Residue replacements in a minibinder against an archaeal cupin

The binder covers a patch of β-strands and adjoining loops on an archaeal cupin type-2 domain-containing protein. It is a 71-residue minibinder that meets this surface mainly through helices 1 and 3. All structures are modelled, and each reported effect rests on a computed assessment of the interface, not on measurement.

Target sequence: MSRIEVVRGSELGVGDSTQGIIRRKAFDSETAIVSLSQVAPGIVSGWHHHGTRQLYGFIVSGRLQLEYFLSKQEIADLNVGDFFYIPAELVHRDLNPNKDRELVVVNILVGSGPAVINVDSPSGKIR

Starting binder sequence: SRRLVTAIDVYEFGFGAQDALVNGDPSREELEAMLREAEEMLARLDPAASDVVRGILQSFIHEFRKQLAQQ

Here is the predicted structure of the unmutated complex.
Amino acid sequence: MSRIEVVRGSELGVGDSTQGIIRRKAFDSETAIVSLSQVAPGIVSGWHHHGTRQLYGFIVSGRLQLEYFLSKQEIADLNVGDFFYIPAELVHRDLNPNKDRELVVVNILVGSGPAVINVDSPSGKIR
Amino acid sequence: SRRLVTAIDVYEFGFGAQDALVNGDPSREELEAMLREAEEMLARLDPAASDVVRGILQSFIHEFRKQLAQQ
């Protein structure tokens, strides 16, 4: 019989790795991964994307800058209480611009396939 | 007086532990050493540290114990 599942913050699993991001995982189902990302003050993460998964996020504490490239550099600047969406296959990196405060983000990755694919660069040449 | 473990100390430990678990294929002895370090850090963690910082240590302690039990 199915019941409401509770995962305690002290019992989160170790999530997939990206340089500069500690990820801890609450749920990993056929359709979704629910995780917590933590970034220390002033840290800039490695470049990554989420494969075919779509990511919905929420800023629990701190400030997040998401850097990505289209025709030029783009920055999404996010504060506590903000929700955001990262489409599938979009290469980005996470910046915590606060020098004194950690960044904590809830992520819901919808779909299937790898949770994270780390890459060496923003993957696009700017032309 | 005795120095408390800070959030920065926990993040530095966490990055090292994450790398070891993902890329390092740690031996039983290495897992035991990391577990002891994490337990000592948790015991000395600044009581003002946030729940999410404490959670980093707790998650790694759980993972180290799980891997040691599989040996």

On helix 1, binder Y11 lies against target I22, Q38, V39, A40 and E102, while binder F15 and Q18 meet the loop around target S17 and G20. Helix 3 runs from target V104 past Q38 and R24 to the loop spanning S10 to V14. Each variant is built on the incumbent, the best design so far, and compared with it.

V53A/Q58E/E63Y changes a valine that grazes target Q38 and E102, a glutamine against target S10 and a glutamate against target V14. The variant is less likely to bind, by the model. It has no reliable pose, and the effects of the replacements cannot be separated.

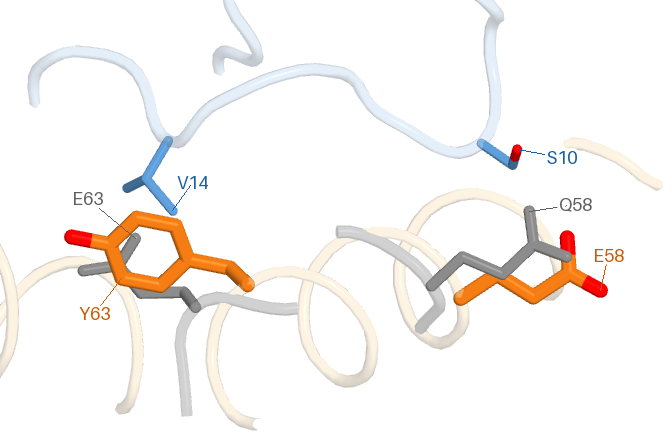
Binder E63Y and Q58E near target S10 and V14, with old side chains gray, new ones orange and target residues blue. The close-ups each come from a single predicted structure, whose polar contacts are dashed; the text counts only contacts that most of the models share.

V52N alters a residue that touches target V104 and hydrogen-bonds through its backbone to target R24 and Q38. It is predicted to stabilize the complex greatly and becomes the incumbent. N52 makes the same contacts, so they do not explain the gain.

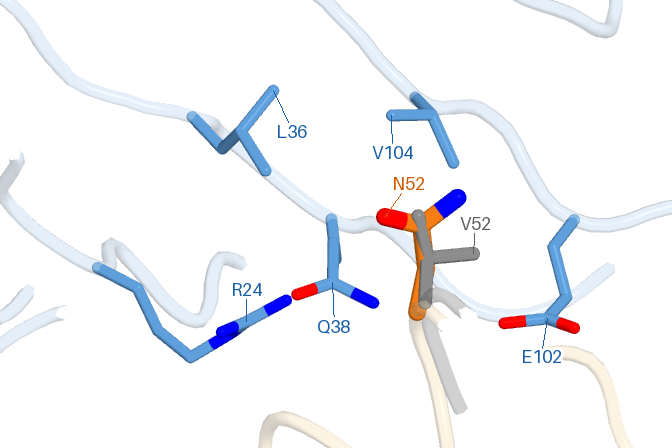
Binder V52N with target R24, Q38 and V104.

N52A/G55D/F60A replaces that asparagine, a glycine whose backbone bonds to target R24, and a phenylalanine resting on target V14. By the model, binding becomes far less likely. No dependable pose emerges, though crowding at position 55 or lost packing at 60 could contribute.

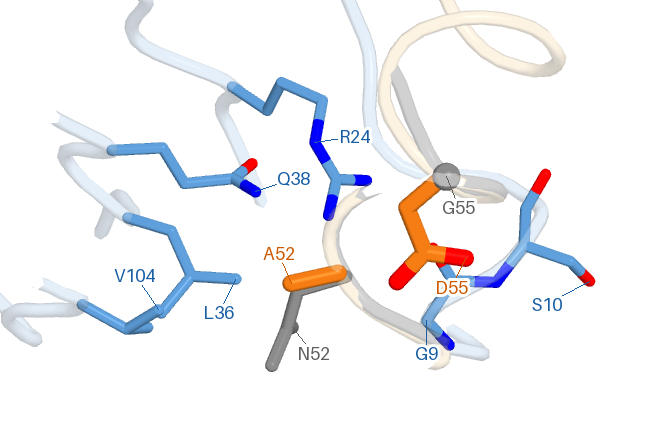
Binder N52A and G55D laid onto the earlier pose, near target R24, Q38 and V104.

N52S shortens the side chain beside target V104. Predicted stability is about unchanged, and N52 stays. Serine keeps only the backbone bond to target Q38, while binder V22 gains contact with target S17. A small, neutral polar residue may suit this position better than valine.

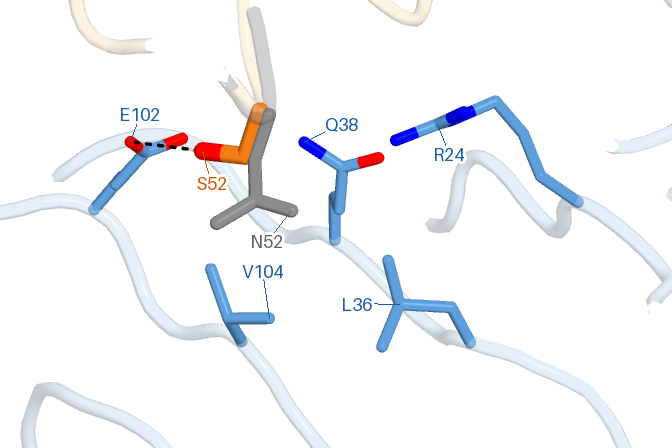
Binder N52S with target R24, Q38 and V104.

Y11L removes the ring that spans target I22, Q38, V39 and A40, along with its hydrogen bond to target E102. The model makes this variant far less likely to bind and cannot place it reliably. Leucine probably cannot cover the same broad surface.

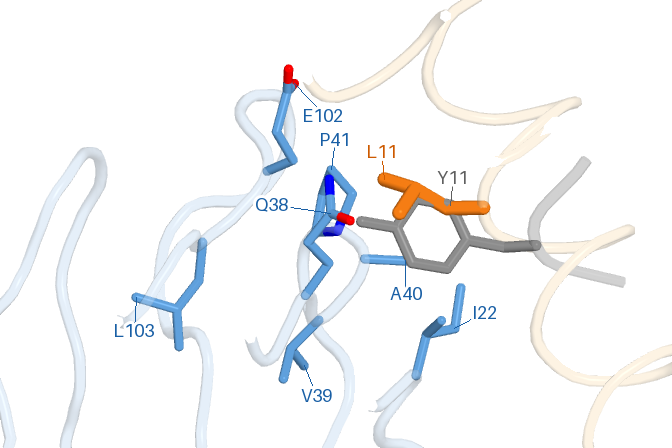
Binder Y11L with target I22, Q38, A40 and E102.

Y11F/N52D/V53H changes the same tyrosine, the asparagine on target V104 and the valine near target Q38 and E102. Strong destabilization is predicted. The pose is uncertain, so the loss cannot be traced to a particular contact.

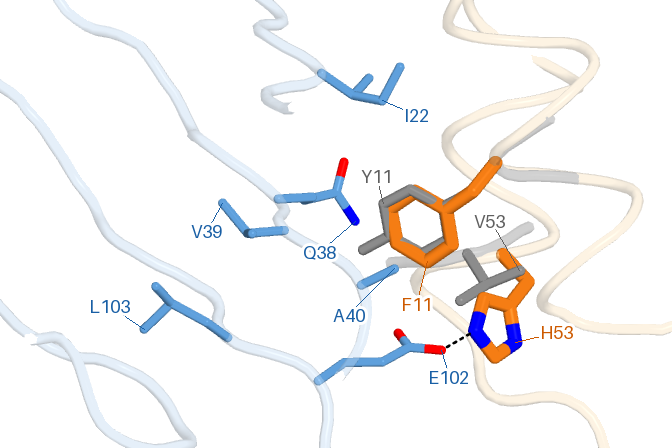
Binder Y11F and V53H with target I22, Q38 and E102.

In I8V/Q58N/S59F, the original isoleucine grazes target P41, the glutamine meets target S10, and the serine hydrogen-bonds to target R24 and the L12 backbone. The variant is far less likely to bind, by the model, and has no settled pose. Phenylalanine cannot make serine's side-chain bonds, a plausible cause that is not tested alone.

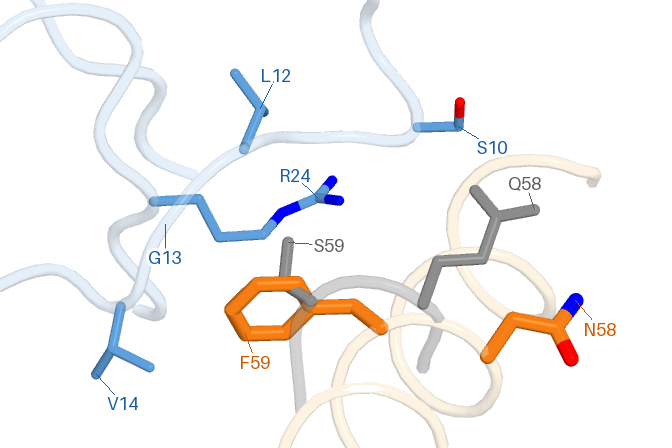
Binder S59F and Q58N with target S10, L12 and R24.

F15N exchanges a ring lying on target G20 and I22 for a small amide. The replacement is predicted to stabilize the complex and is carried forward. N15 only brushes that surface, but binder Q18 gains a hydrogen bond to the target R23 backbone, and binder L21 and V22 reach target V14 and S17, respectively. Less bulk may let helix 1 settle closer.

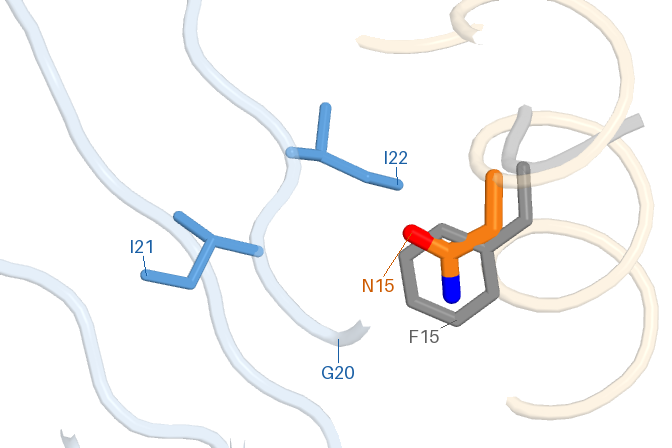
Binder F15N with target G20, I21 and I22.

I56Y enlarges a side chain seated against target I22 and Q38. Modelled binding becomes far less likely, with no trustworthy pose. The space may be too tight for a ring.

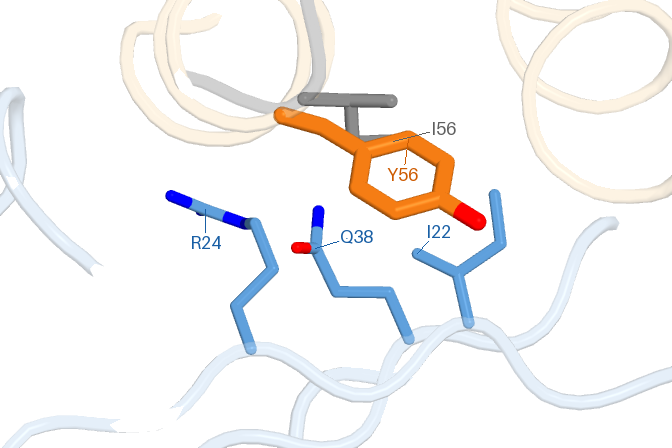
Binder I56Y laid onto the earlier pose, near target I22, R24 and Q38.

V53H, now alone, replaces the valine that lightly touches target Q38 and E102. It is predicted to destabilize the complex. H53 packs against and hydrogen-bonds to target E102, but binder N52 loses its bond to target Q38, and binder Q18 trades a bond to the target backbone at I21 for one at G15. The new contact seems to shift the binder unfavorably.

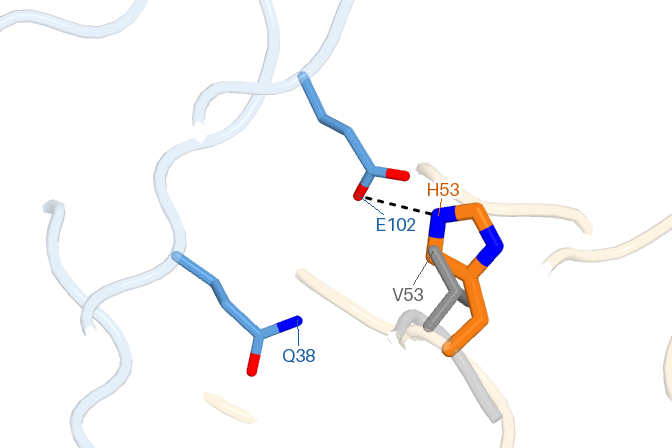
Binder V53H with target Q38 and E102.

V53A trims the same lightly engaged valine. The variant is about as likely to bind, by the model, and V53 stays. Alanine still grazes target E102. The bond from binder N52 to target Q38 is again lost, so that loss alone probably does not explain the histidine result.

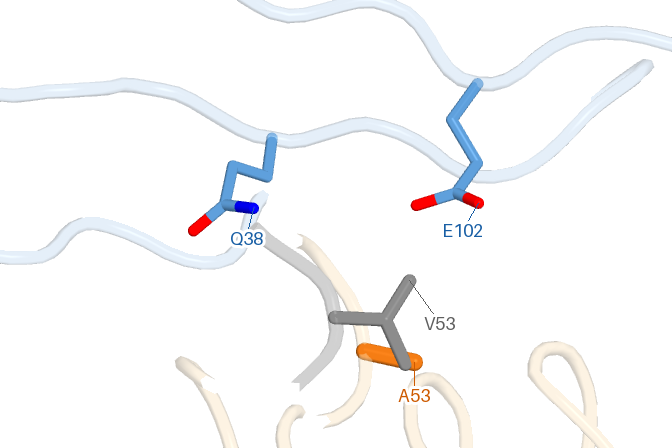
Binder V53A with target Q38 and E102.

I56W puts an indole where isoleucine meets target I22 and Q38. The prediction is a large destabilization, without a reliable pose. As with tyrosine, a poor steric fit is likely.

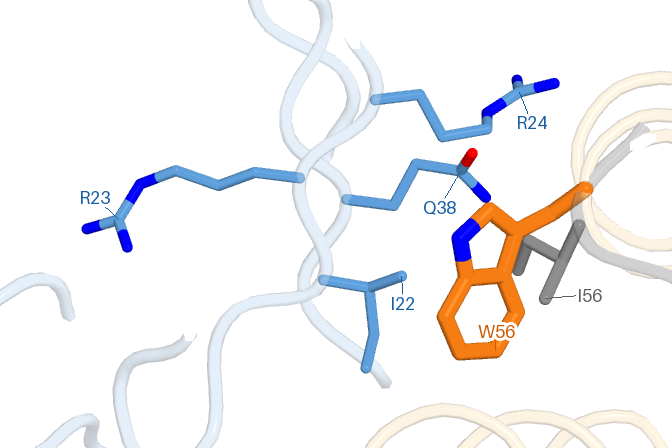
Binder I56W with target I22, R24 and Q38.

F60Y adds a hydroxyl to the ring on target V14. By the model, this variant is less likely to bind. The contact persists and offers no explanation, although a polar group may be costly beside a nonpolar surface.

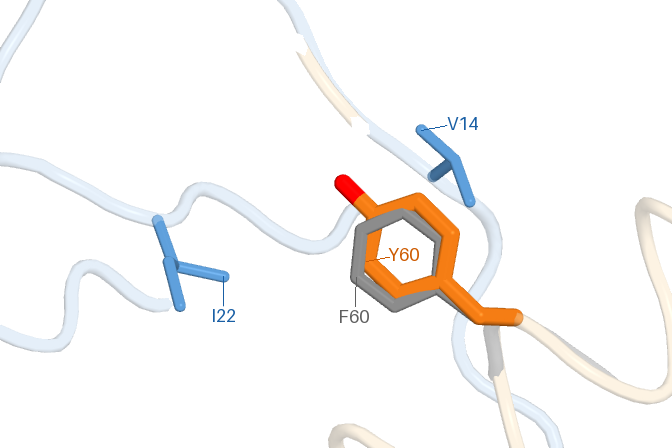
Binder F60Y with target V14 and I22.

Y11F removes only the hydroxyl that bonds to target E102. Destabilization is predicted. The ring keeps all its packing partners, which suggests that the hydrogen bond itself contributes.

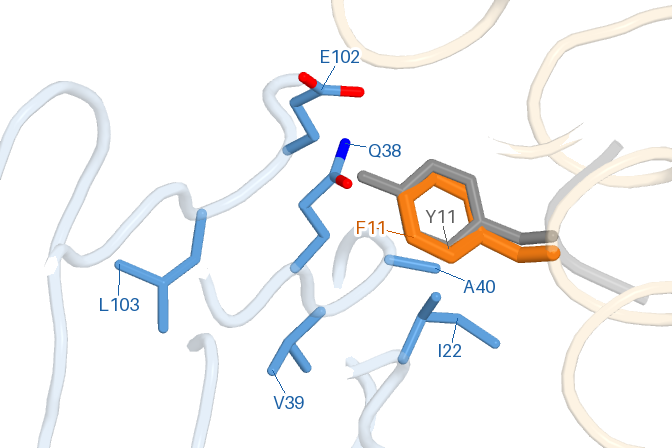
Binder Y11F with target I22, Q38, A40 and E102.

I56L moves the branch point of the side chain on target I22 and Q38. It is predicted to destabilize the complex greatly. Leucine keeps target I22 but loses Q38, binder S59 stops packing against target R24, and binder F60 reaches target I22. Since the two isomers are equal in size, shape appears to matter here.

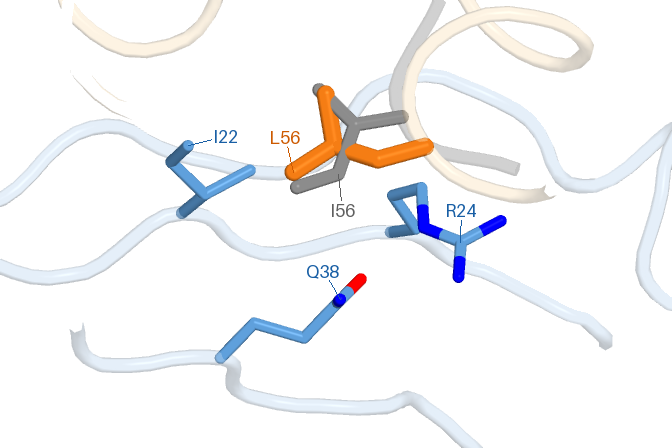
Binder I56L with target I22, R24 and Q38.

H62R changes a helix 3 residue that has no persistent target contact. The variant is more likely to bind, by the model, and becomes the incumbent. R62 lies against target E11 and hydrogen-bonds to the backbone of E11 and L12, although binder L21 leaves target V14. Arginine's length probably brings its donors within reach of the loop's carbonyls.

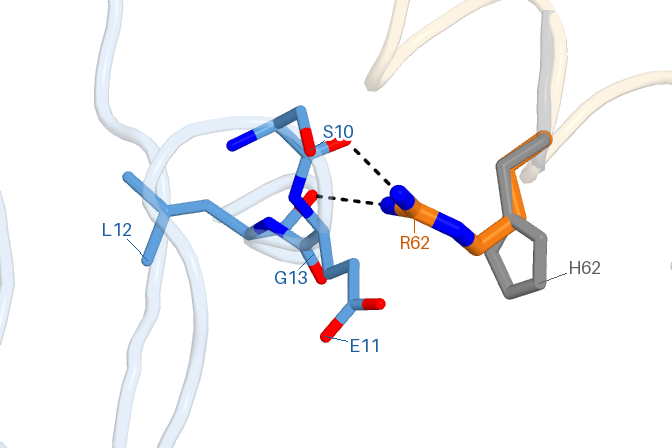
Binder H62R with target S10, E11, L12 and G13.

I8A/G16A/F60L alters an isoleucine now resting on target P41, a glycine without a lasting target contact, and the phenylalanine on target V14. Together they are predicted to stabilize the complex, and all are kept. A8 loses its contact and L60 only skims target V14, while binder L21 returns to that valine. Alanine at 16 may steady helix 1, but no single replacement can be credited.

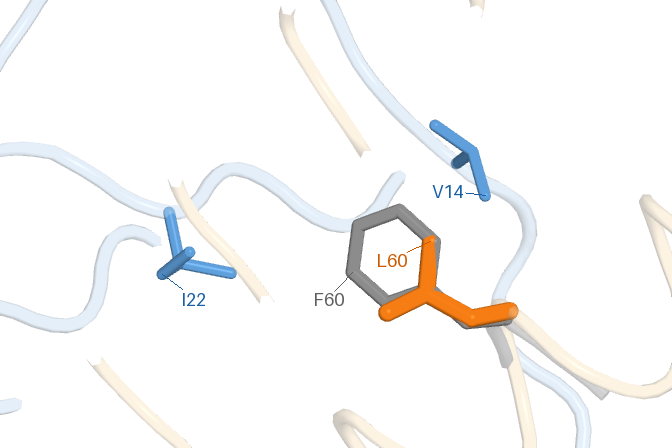
Binder F60L with target V14 and I22.

Y11R substitutes a flexible, charged side chain for the ring across target I22, Q38, V39, A40 and E102. Binding is far less likely, by the model, and no clear pose forms. Possible pairing with target E102 apparently cannot make up for the aromatic packing.

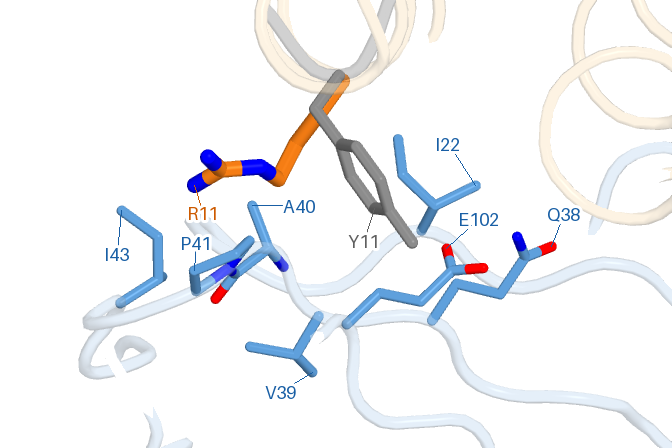
Binder Y11R laid onto the earlier pose, near target I22, Q38 and E102.

The best design overall carries I8A/F15N/G16A/V52N/F60L/H62R. By the model, it is far more likely to bind than the start, and its interface is predicted with confidence.

Final binder sequence: SRRLVTAADVYEFGNAAQDALVNGDPSREELEAMLREAEEMLARLDPAASDNVRGILQSLIREFRKQLAQQ

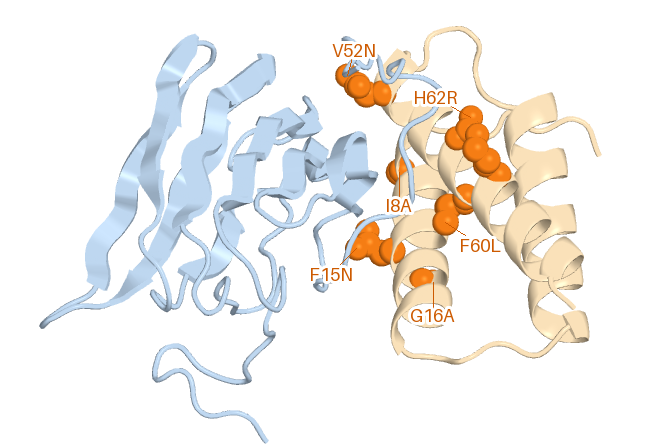
The final complex, with the target pale blue, the binder pale orange and side chains that differ from the start as orange spheres.

The predictions favor an interface carried by binder Y11 and I56, both set against target I22 and Q38. Position 11 calls for an aromatic ring with a hydroxyl for target E102, and position 56 for the β-branched shape of isoleucine. Around them, the model prefers asparagine or serine at 52, asparagine over phenylalanine at 15, and arginine at 62 to reach the target backbone near L12. Binder Q18, S50 and S59 supply further hydrogen bonds, though none is varied alone. The predictions argue against leucine, arginine or phenylalanine at 11, leucine or large rings at 56, histidine at 53 and tyrosine at 60. G55D and S59F also warrant caution, but they appear only in combination with other replacements.